# Tuning a nanobody against a LuxR-type helix-turn-helix protein

The starting design is a 112-residue nanobody that meets its target with all three CDR loops and a patch of framework. The target is an HTH luxR-type domain-containing protein from unclassified Planctomycetota, possibly just one domain of it. All structures and binding effects here are inferred by computation, not observed in experiments.

Target sequence: MVFSAKYWDYLKKCWHLTPREIQIAKLVCMGLDNSRIGKKTGISYNTVRAHLVNIFRKMGVKGKAGLILGFIEAIQKTKF

Starting nanobody: EVQLVESGGGLVQAGGSLRLSCVASGIDVSTSRLAWYRQPPGNERDWVATIAGDVTGYADSVKGRFTVSRDNAKNTLYLQMNSLEPEDTATYYCWDPFRRIWGQGTLVTVSS

Co-folded model of the target and the binder:
Amino acid sequence: MVFSAKYWDYLKKCWHLTPREIQIAKLVCMGLDNSRIGKKTGISYNTVRAHLVNIFRKMGVKGKAGLILGFIEAIQKTKF
Amino acid sequence: EVQLVESGGGLVQAGGSLRLSCVASGIDVSTSRLAWYRQPPGNERDWVATIAGDVTGYADSVKGRFTVSRDNAKNTLYLQMNSLEPEDTATYYCWDPFRRIWGQGTLVTVSS
């Protein structure tokens, strides 16, 4: 896991990600590709891609690198 | 100290247009990551649009009809809403995800 478990609820709330969206975002942060994400979550490759596009739009980022950097930025700005 | 204040809501007929404003204080809109959400009556808040730097994102239900923008001189975020439908009826909020603050909301009612 790239980030401490205490940050996942915070990150979900920052962008009001759905339970499926945060699940997929976690797997992206663990370095899984879309095929492995699909197998692990029980959904198709194309459905994973659709979820990722939605996450990227909500966060205002481009691609998986943008997602990870956006999460890092949010964690750096948090004051637990 | 950080406040977001929405305005511009009202009653409009289907097919009409409105522009919502979100005036910020205590933050700099030009460097902030900000979003619009809406809460239809009796429902949860749904994401509408995001602006972060030069990147904008829209929910599929509003893409092509709504445009998010900002005026840095007025420290204001805008949502231009065109071709309004009754399904767009909601209280609209602006949101700062890093500070996790909402504005008070502005009600948009779209009648047929």

Residues are numbered sequentially along each chain, without an antibody numbering scheme. The nanobody's CDR3 lies against the target's helical residues Y10, C14, W15, E73, A74 and K77, and CDR1 also reaches E73. CDR2 follows the target from K58 into the loop holding G60 and K62, while the framework meets W15, H16, R57 and K58.

Each trial alters the best design so far, called the parent. Substitutions are always in the nanobody.

## The polar contacts of CDR1 and CDR2

T50 in CDR2 packs against the target's K58 and hydrogen-bonds to its backbone. What does T50I do to binding? Predicted binding is greatly reduced, and no reliable pose emerges. Isoleucine keeps threonine's branched shape but is larger and has no hydroxyl, so it probably leaves a backbone group without a partner.

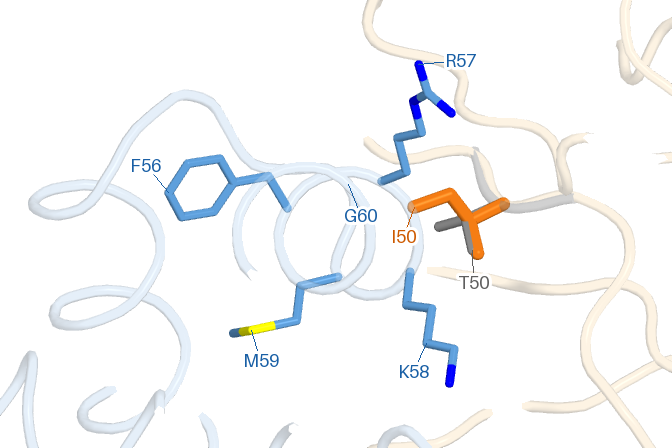
T50I laid onto the parent's pose near the target's K58, with the old side chain gray, the new one orange and target residues blue. In every panel, a dashed line is a polar contact in that particular model; the text goes by what most predictions agree on, which may be fewer bonds.

R33 in CDR1 forms a salt bridge with the target's E73. How is R33A expected to compare with the parent? It is likely much impaired, with no dependable placement on the target. Alanine has neither the reach nor the charge to pair with E73.

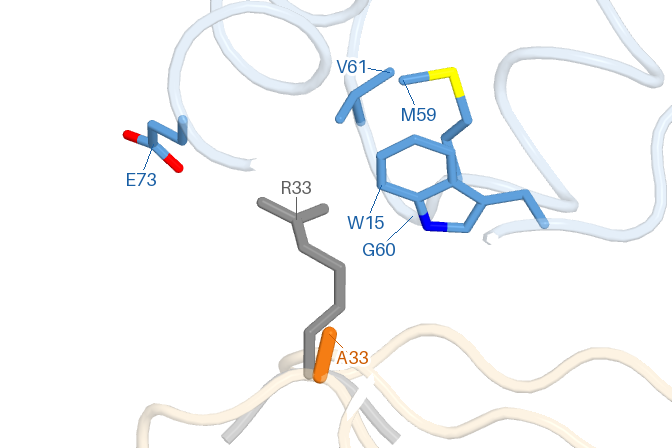
R33A with the target's W15, M59 and E73.

Does binding go up, down or stay flat when T50Q replaces the threonine bonded to the target's K58 backbone? Sharply down, in the prediction, and again the pose is uncertain. Glutamine can form hydrogen bonds but is longer, which suggests that this spot needs a short side chain as well as a polar one.

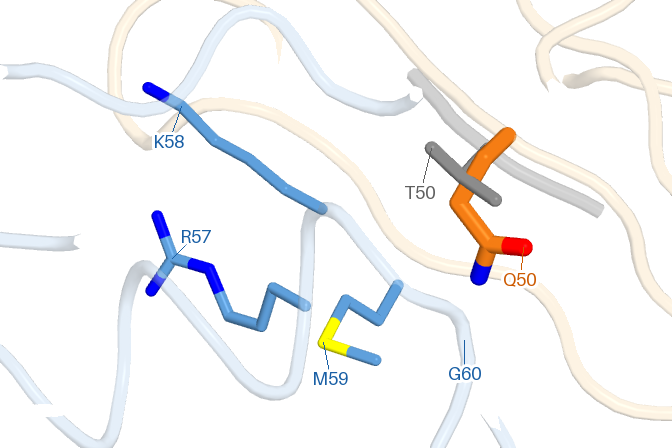
T50Q beside the target's R57 to G60.

## CDR3 against the helices

F98 packs against the target's W15, E73, A74 and K77. What follows from F98L? Predicted binding is enhanced, and this variant becomes the parent. Leucine touches the same residues, so the contacts alone do not explain the gain. A smaller, more flexible hydrophobic group may settle between the helices more easily than a flat ring.

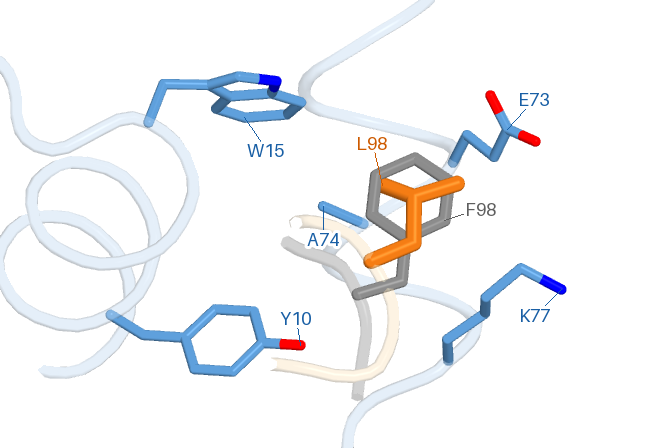
F98L among the target's W15, E73, A74 and K77.

## CDR1 and CDR2 along the target's loop

With L98 in place, T50 still bonds to and packs against the target's K58. How does T50I compare with this parent? It is likely far weaker, once more without a convincing pose. The change in CDR3 does not appear to make the hydroxyl dispensable.

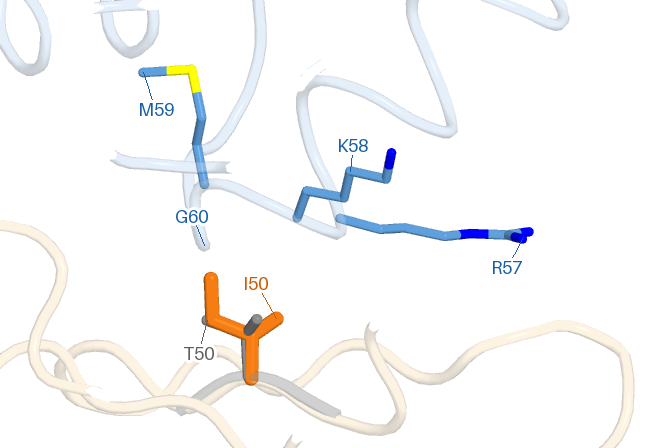
T50I laid onto the parent's pose, with the target's R57 to G60.

A52 in CDR2 rests against the target's G60. Which way does A52P move binding? Steeply down, by prediction, with no trustworthy pose. Proline restricts the backbone and removes its amide hydrogen, either of which could distort CDR2.

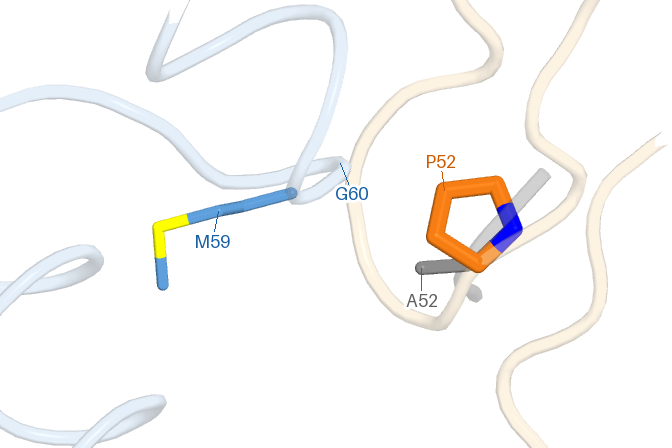
A52P next to the target's M59 and G60.

In this parent, R33 bonds to the backbone of the target's M59 as well as pairing with E73. What is the consequence of R33F? Modelled binding is heavily reduced, and the nanobody finds no clear position. Phenylalanine supplies bulk but neither polar interaction. Together with R33A, this points to arginine's charged, hydrogen-bonding tip as the part that matters.

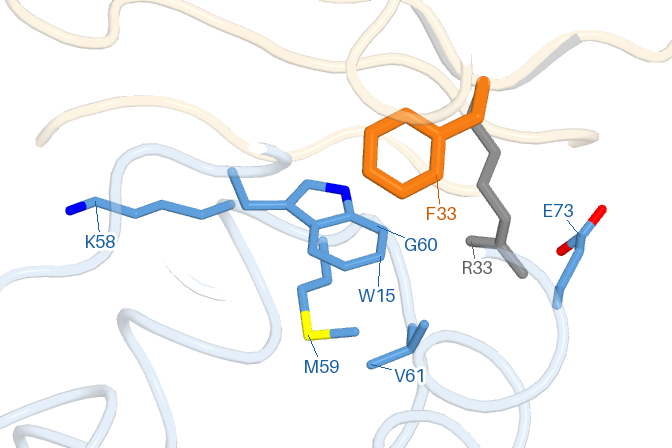
R33F laid onto the parent's pose near the target's M59 and E73.

V55 in CDR2 packs against the target's G60 and K62. What is expected of V55N? It is likely comparable to the parent, which keeps its valine. Asparagine preserves the packing and adds a hydrogen bond to the G60 backbone. That bond may only repay the cost of taking an amide out of water.

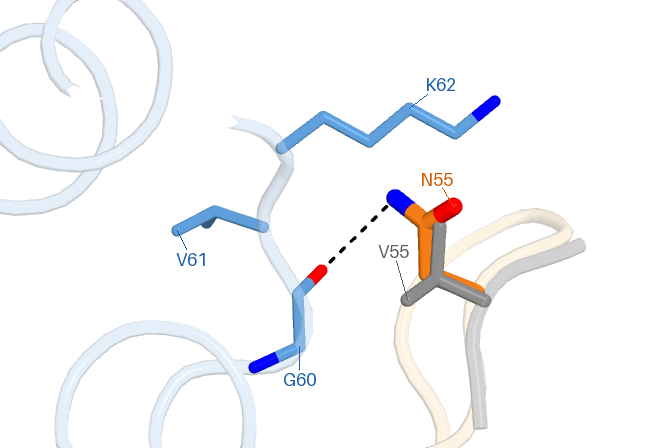
V55N with the target's G60, V61 and K62.

## The CDR3 face

L98 sits against the target's W15, E73, A74 and K77. Does L98I raise or lower binding? The prediction is flat, so leucine stays. Isoleucine reaches the same partners, and the site seems to accept either branching pattern at this size.

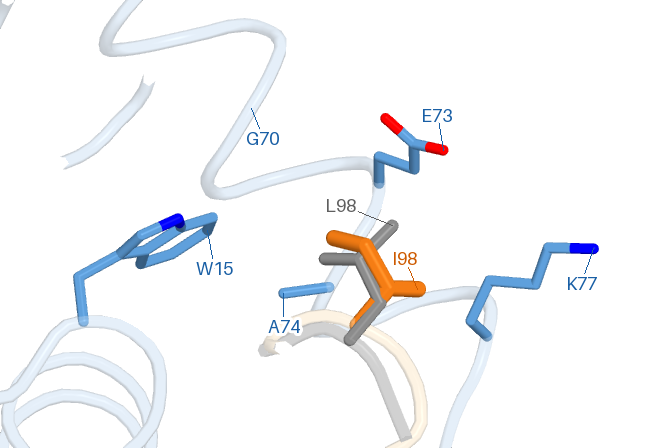
L98I among the target's W15, E73, A74 and K77.

R100 packs against the target's Y10 and C14. What does R100Q do? Computed binding is enhanced, making this the new parent. Glutamine gives up the C14 packing, stays against Y10 and gains a hydrogen bond to the Y10 backbone. Removing a positive charge near the target's K13 may also help.

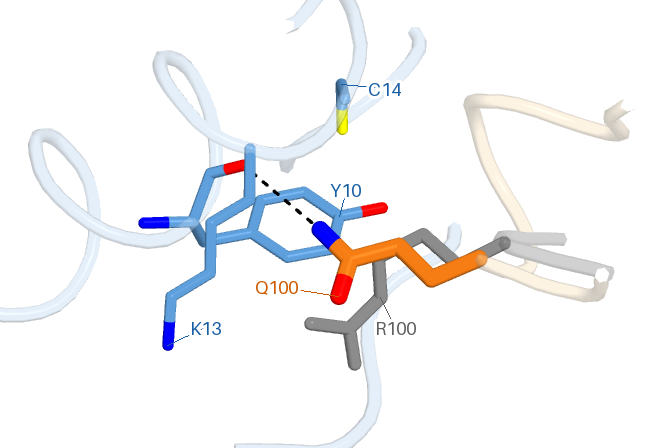
R100Q beside the target's Y10, K13 and C14.

P97 lies against the target's C14 and W15. How should P97N compare with the parent? It is likely severely impaired, with no credible pose. Asparagine's amide may fit poorly into a space that suits the compact proline ring.

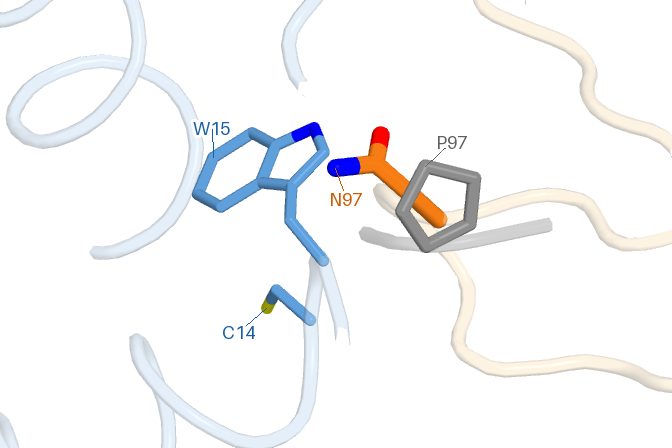
P97N facing the target's C14 and W15.

## Around the CDR1 and CDR2 contacts

Where does binding go when A52Y puts a large ring in place of the alanine touching the target's G60? It is predicted to stay flat, and the parent is unchanged. Tyrosine only grazes G60 and E73. There appears to be room for bulk here, but little to gain from it.

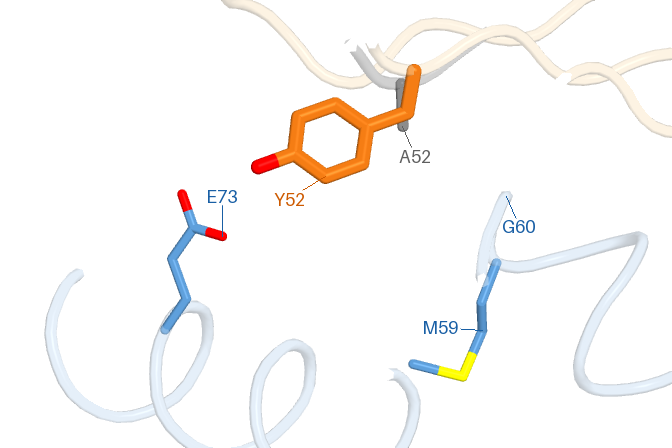
A52Y near the target's M59, G60 and E73.

L34 in CDR1 makes no consistent contact with the target. What is the effect of L34M? Predicted binding is essentially unaltered, so the parent keeps leucine. Methionine also stays clear of the target, as might be expected of a conservative swap outside the interface.

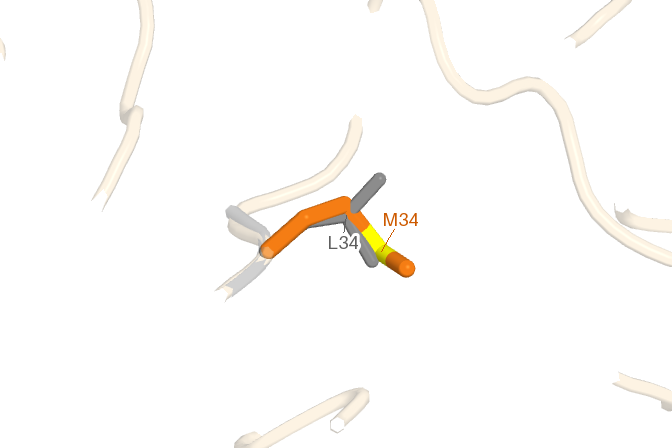
L34M, with no target residue close enough to be drawn.

## Across the CDR loops

T50 bonds to the target's K58 backbone, P97 packs on C14 and W15, and Q100 bonds to the Y10 backbone. How do T50D, P97W and Q100I fare together? The variant is likely far worse than the parent and has no reliable pose. Aspartate brings a charge in place of the hydroxyl, tryptophan may crowd its site, and isoleucine lacks glutamine's amide. This trial cannot separate their effects.

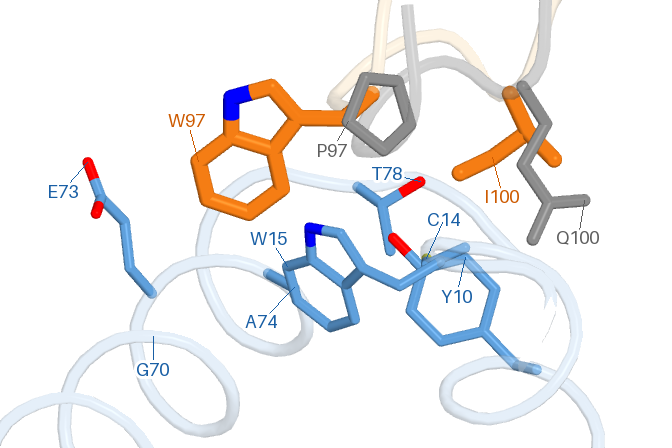
P97W and Q100I with target residues including Y10, C14, W15 and E73.

L34 lies off the interface, V55 touches the target's G60 and K62, and P97 touches C14 and W15. Which way do L34M, V55N and P97S together take binding? Up, according to the prediction, and all three pass into the parent.

M34 still makes no lasting contact, and N55 adds its bond to the G60 backbone. S97 keeps the W15 packing and trades packing on C14 for a hydrogen bond to its backbone. Elsewhere, Q100 now packs on the target's K13, while A52 loosens from G60 and L98 leaves K77. The nanobody's R99 also no longer sits near the like charge of K77.

L34M and V55N each made little difference alone, which makes P97S a tempting explanation. It was not tried by itself, though, so the gain belongs to the combination.

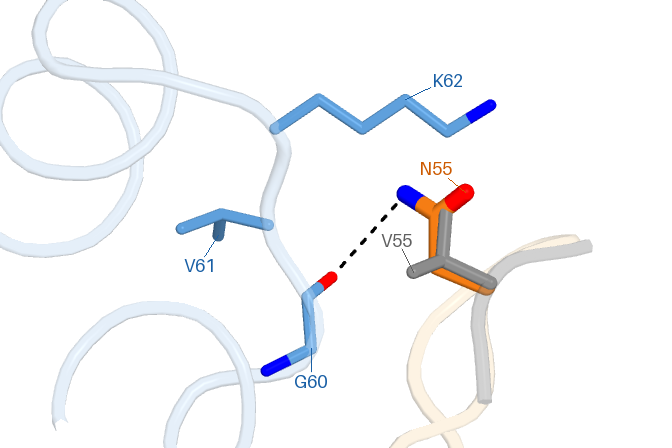
V55N against the target's G60, V61 and K62.

## Small side chains in CDR2 and CDR3

A52 now only brushes the target's M59 and G60. What does A52P do in this setting? Predicted binding is strongly reduced. Proline retains a faint contact with G60, so the contacts say little about the size of the drop. Strain in the CDR2 backbone remains a plausible cause.

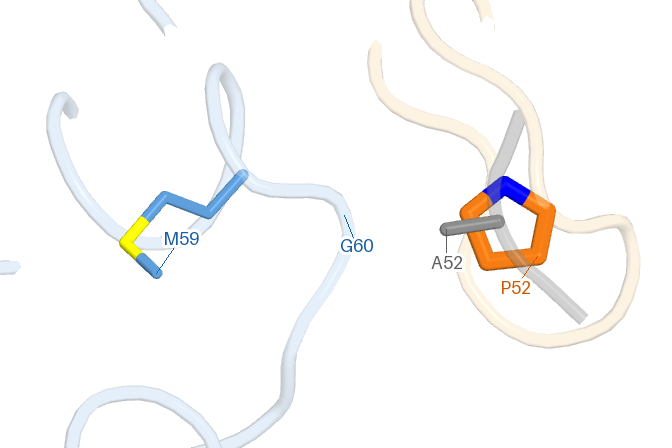
A52P beside the target's M59 and G60.

How does A52S, at that same lightly touching alanine, compare with the parent? It is likely comparable, and alanine stays. Serine packs against the target's G60, while the nanobody's R33 loses its bond to the M59 backbone. The two changes may roughly cancel.

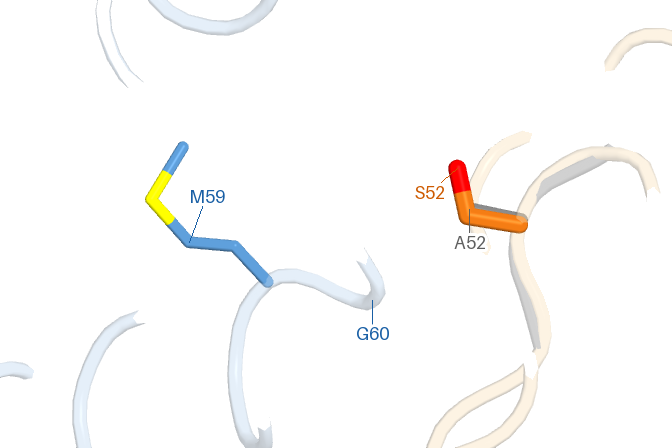
A52S with the target's M59 and G60.

S97 bonds to the target's C14 backbone and packs on W15. Does S97N send binding up or down? Far down, in the model, with no settled pose. Asparagine has now done badly in place of both proline and serine, suggesting that this position has room only for a compact side chain.

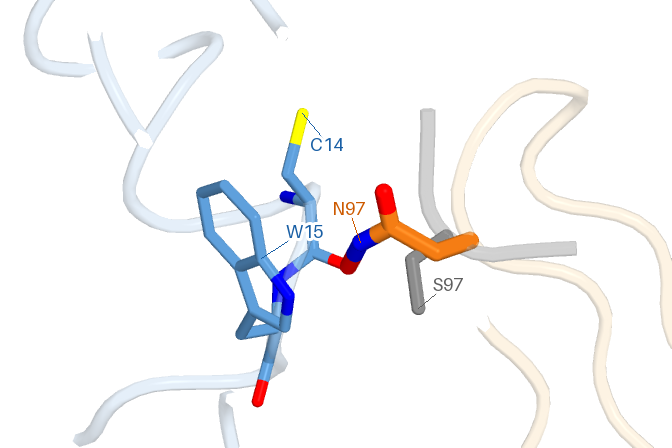
S97N near the target's C14 and W15.

## The design as a whole

The best design overall carries L34M, V55N, P97S, F98L and R100Q. It is predicted to bind far better than the starting nanobody, with a confidently modelled interface.

Final nanobody: EVQLVESGGGLVQAGGSLRLSCVASGIDVSTSRMAWYRQPPGNERDWVATIAGDNTGYADSVKGRFTVSRDNAKNTLYLQMNSLEPEDTATYYCWDSLRQIWGQGTLVTVSS

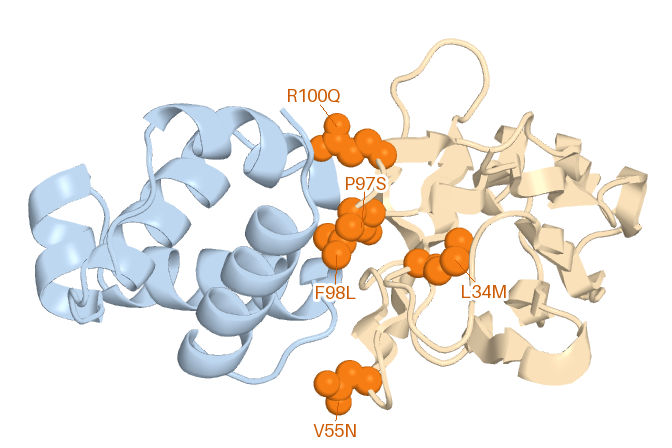
The whole final complex, with the target pale blue, the nanobody pale orange and the side chains that differ from the start as orange spheres.

## What this target wants

The predictions favor a binder that hydrogen-bonds to the target's exposed backbone. The nanobody's R33 reaches M59 while pairing with E73, and T50 reaches K58 with a short hydroxyl-bearing side chain. No replacement tried at either position is tolerated.

In CDR3, they favor a compact residue at 97 beside the target's C14 and W15, with serine in the best design. Position 98 suits leucine or isoleucine against W15 and A74, and position 100 prefers neutral glutamine to arginine at Y10.

The nanobody's Y37 and W95 bond to the target's W15 and C14 backbones, W47 packs on R57 and K58, W102 packs on H16, and D60 pairs with R57. These contacts persist from start to finish, but their importance is untested.

There is more freedom at nanobody positions 34 (leucine or methionine), 55 (valine or asparagine) and 52 (alanine, serine or tyrosine). The changes predicted to be most worth avoiding are removing the arginine at 33, putting a larger side chain at 50, and placing proline at 52 or asparagine at 97.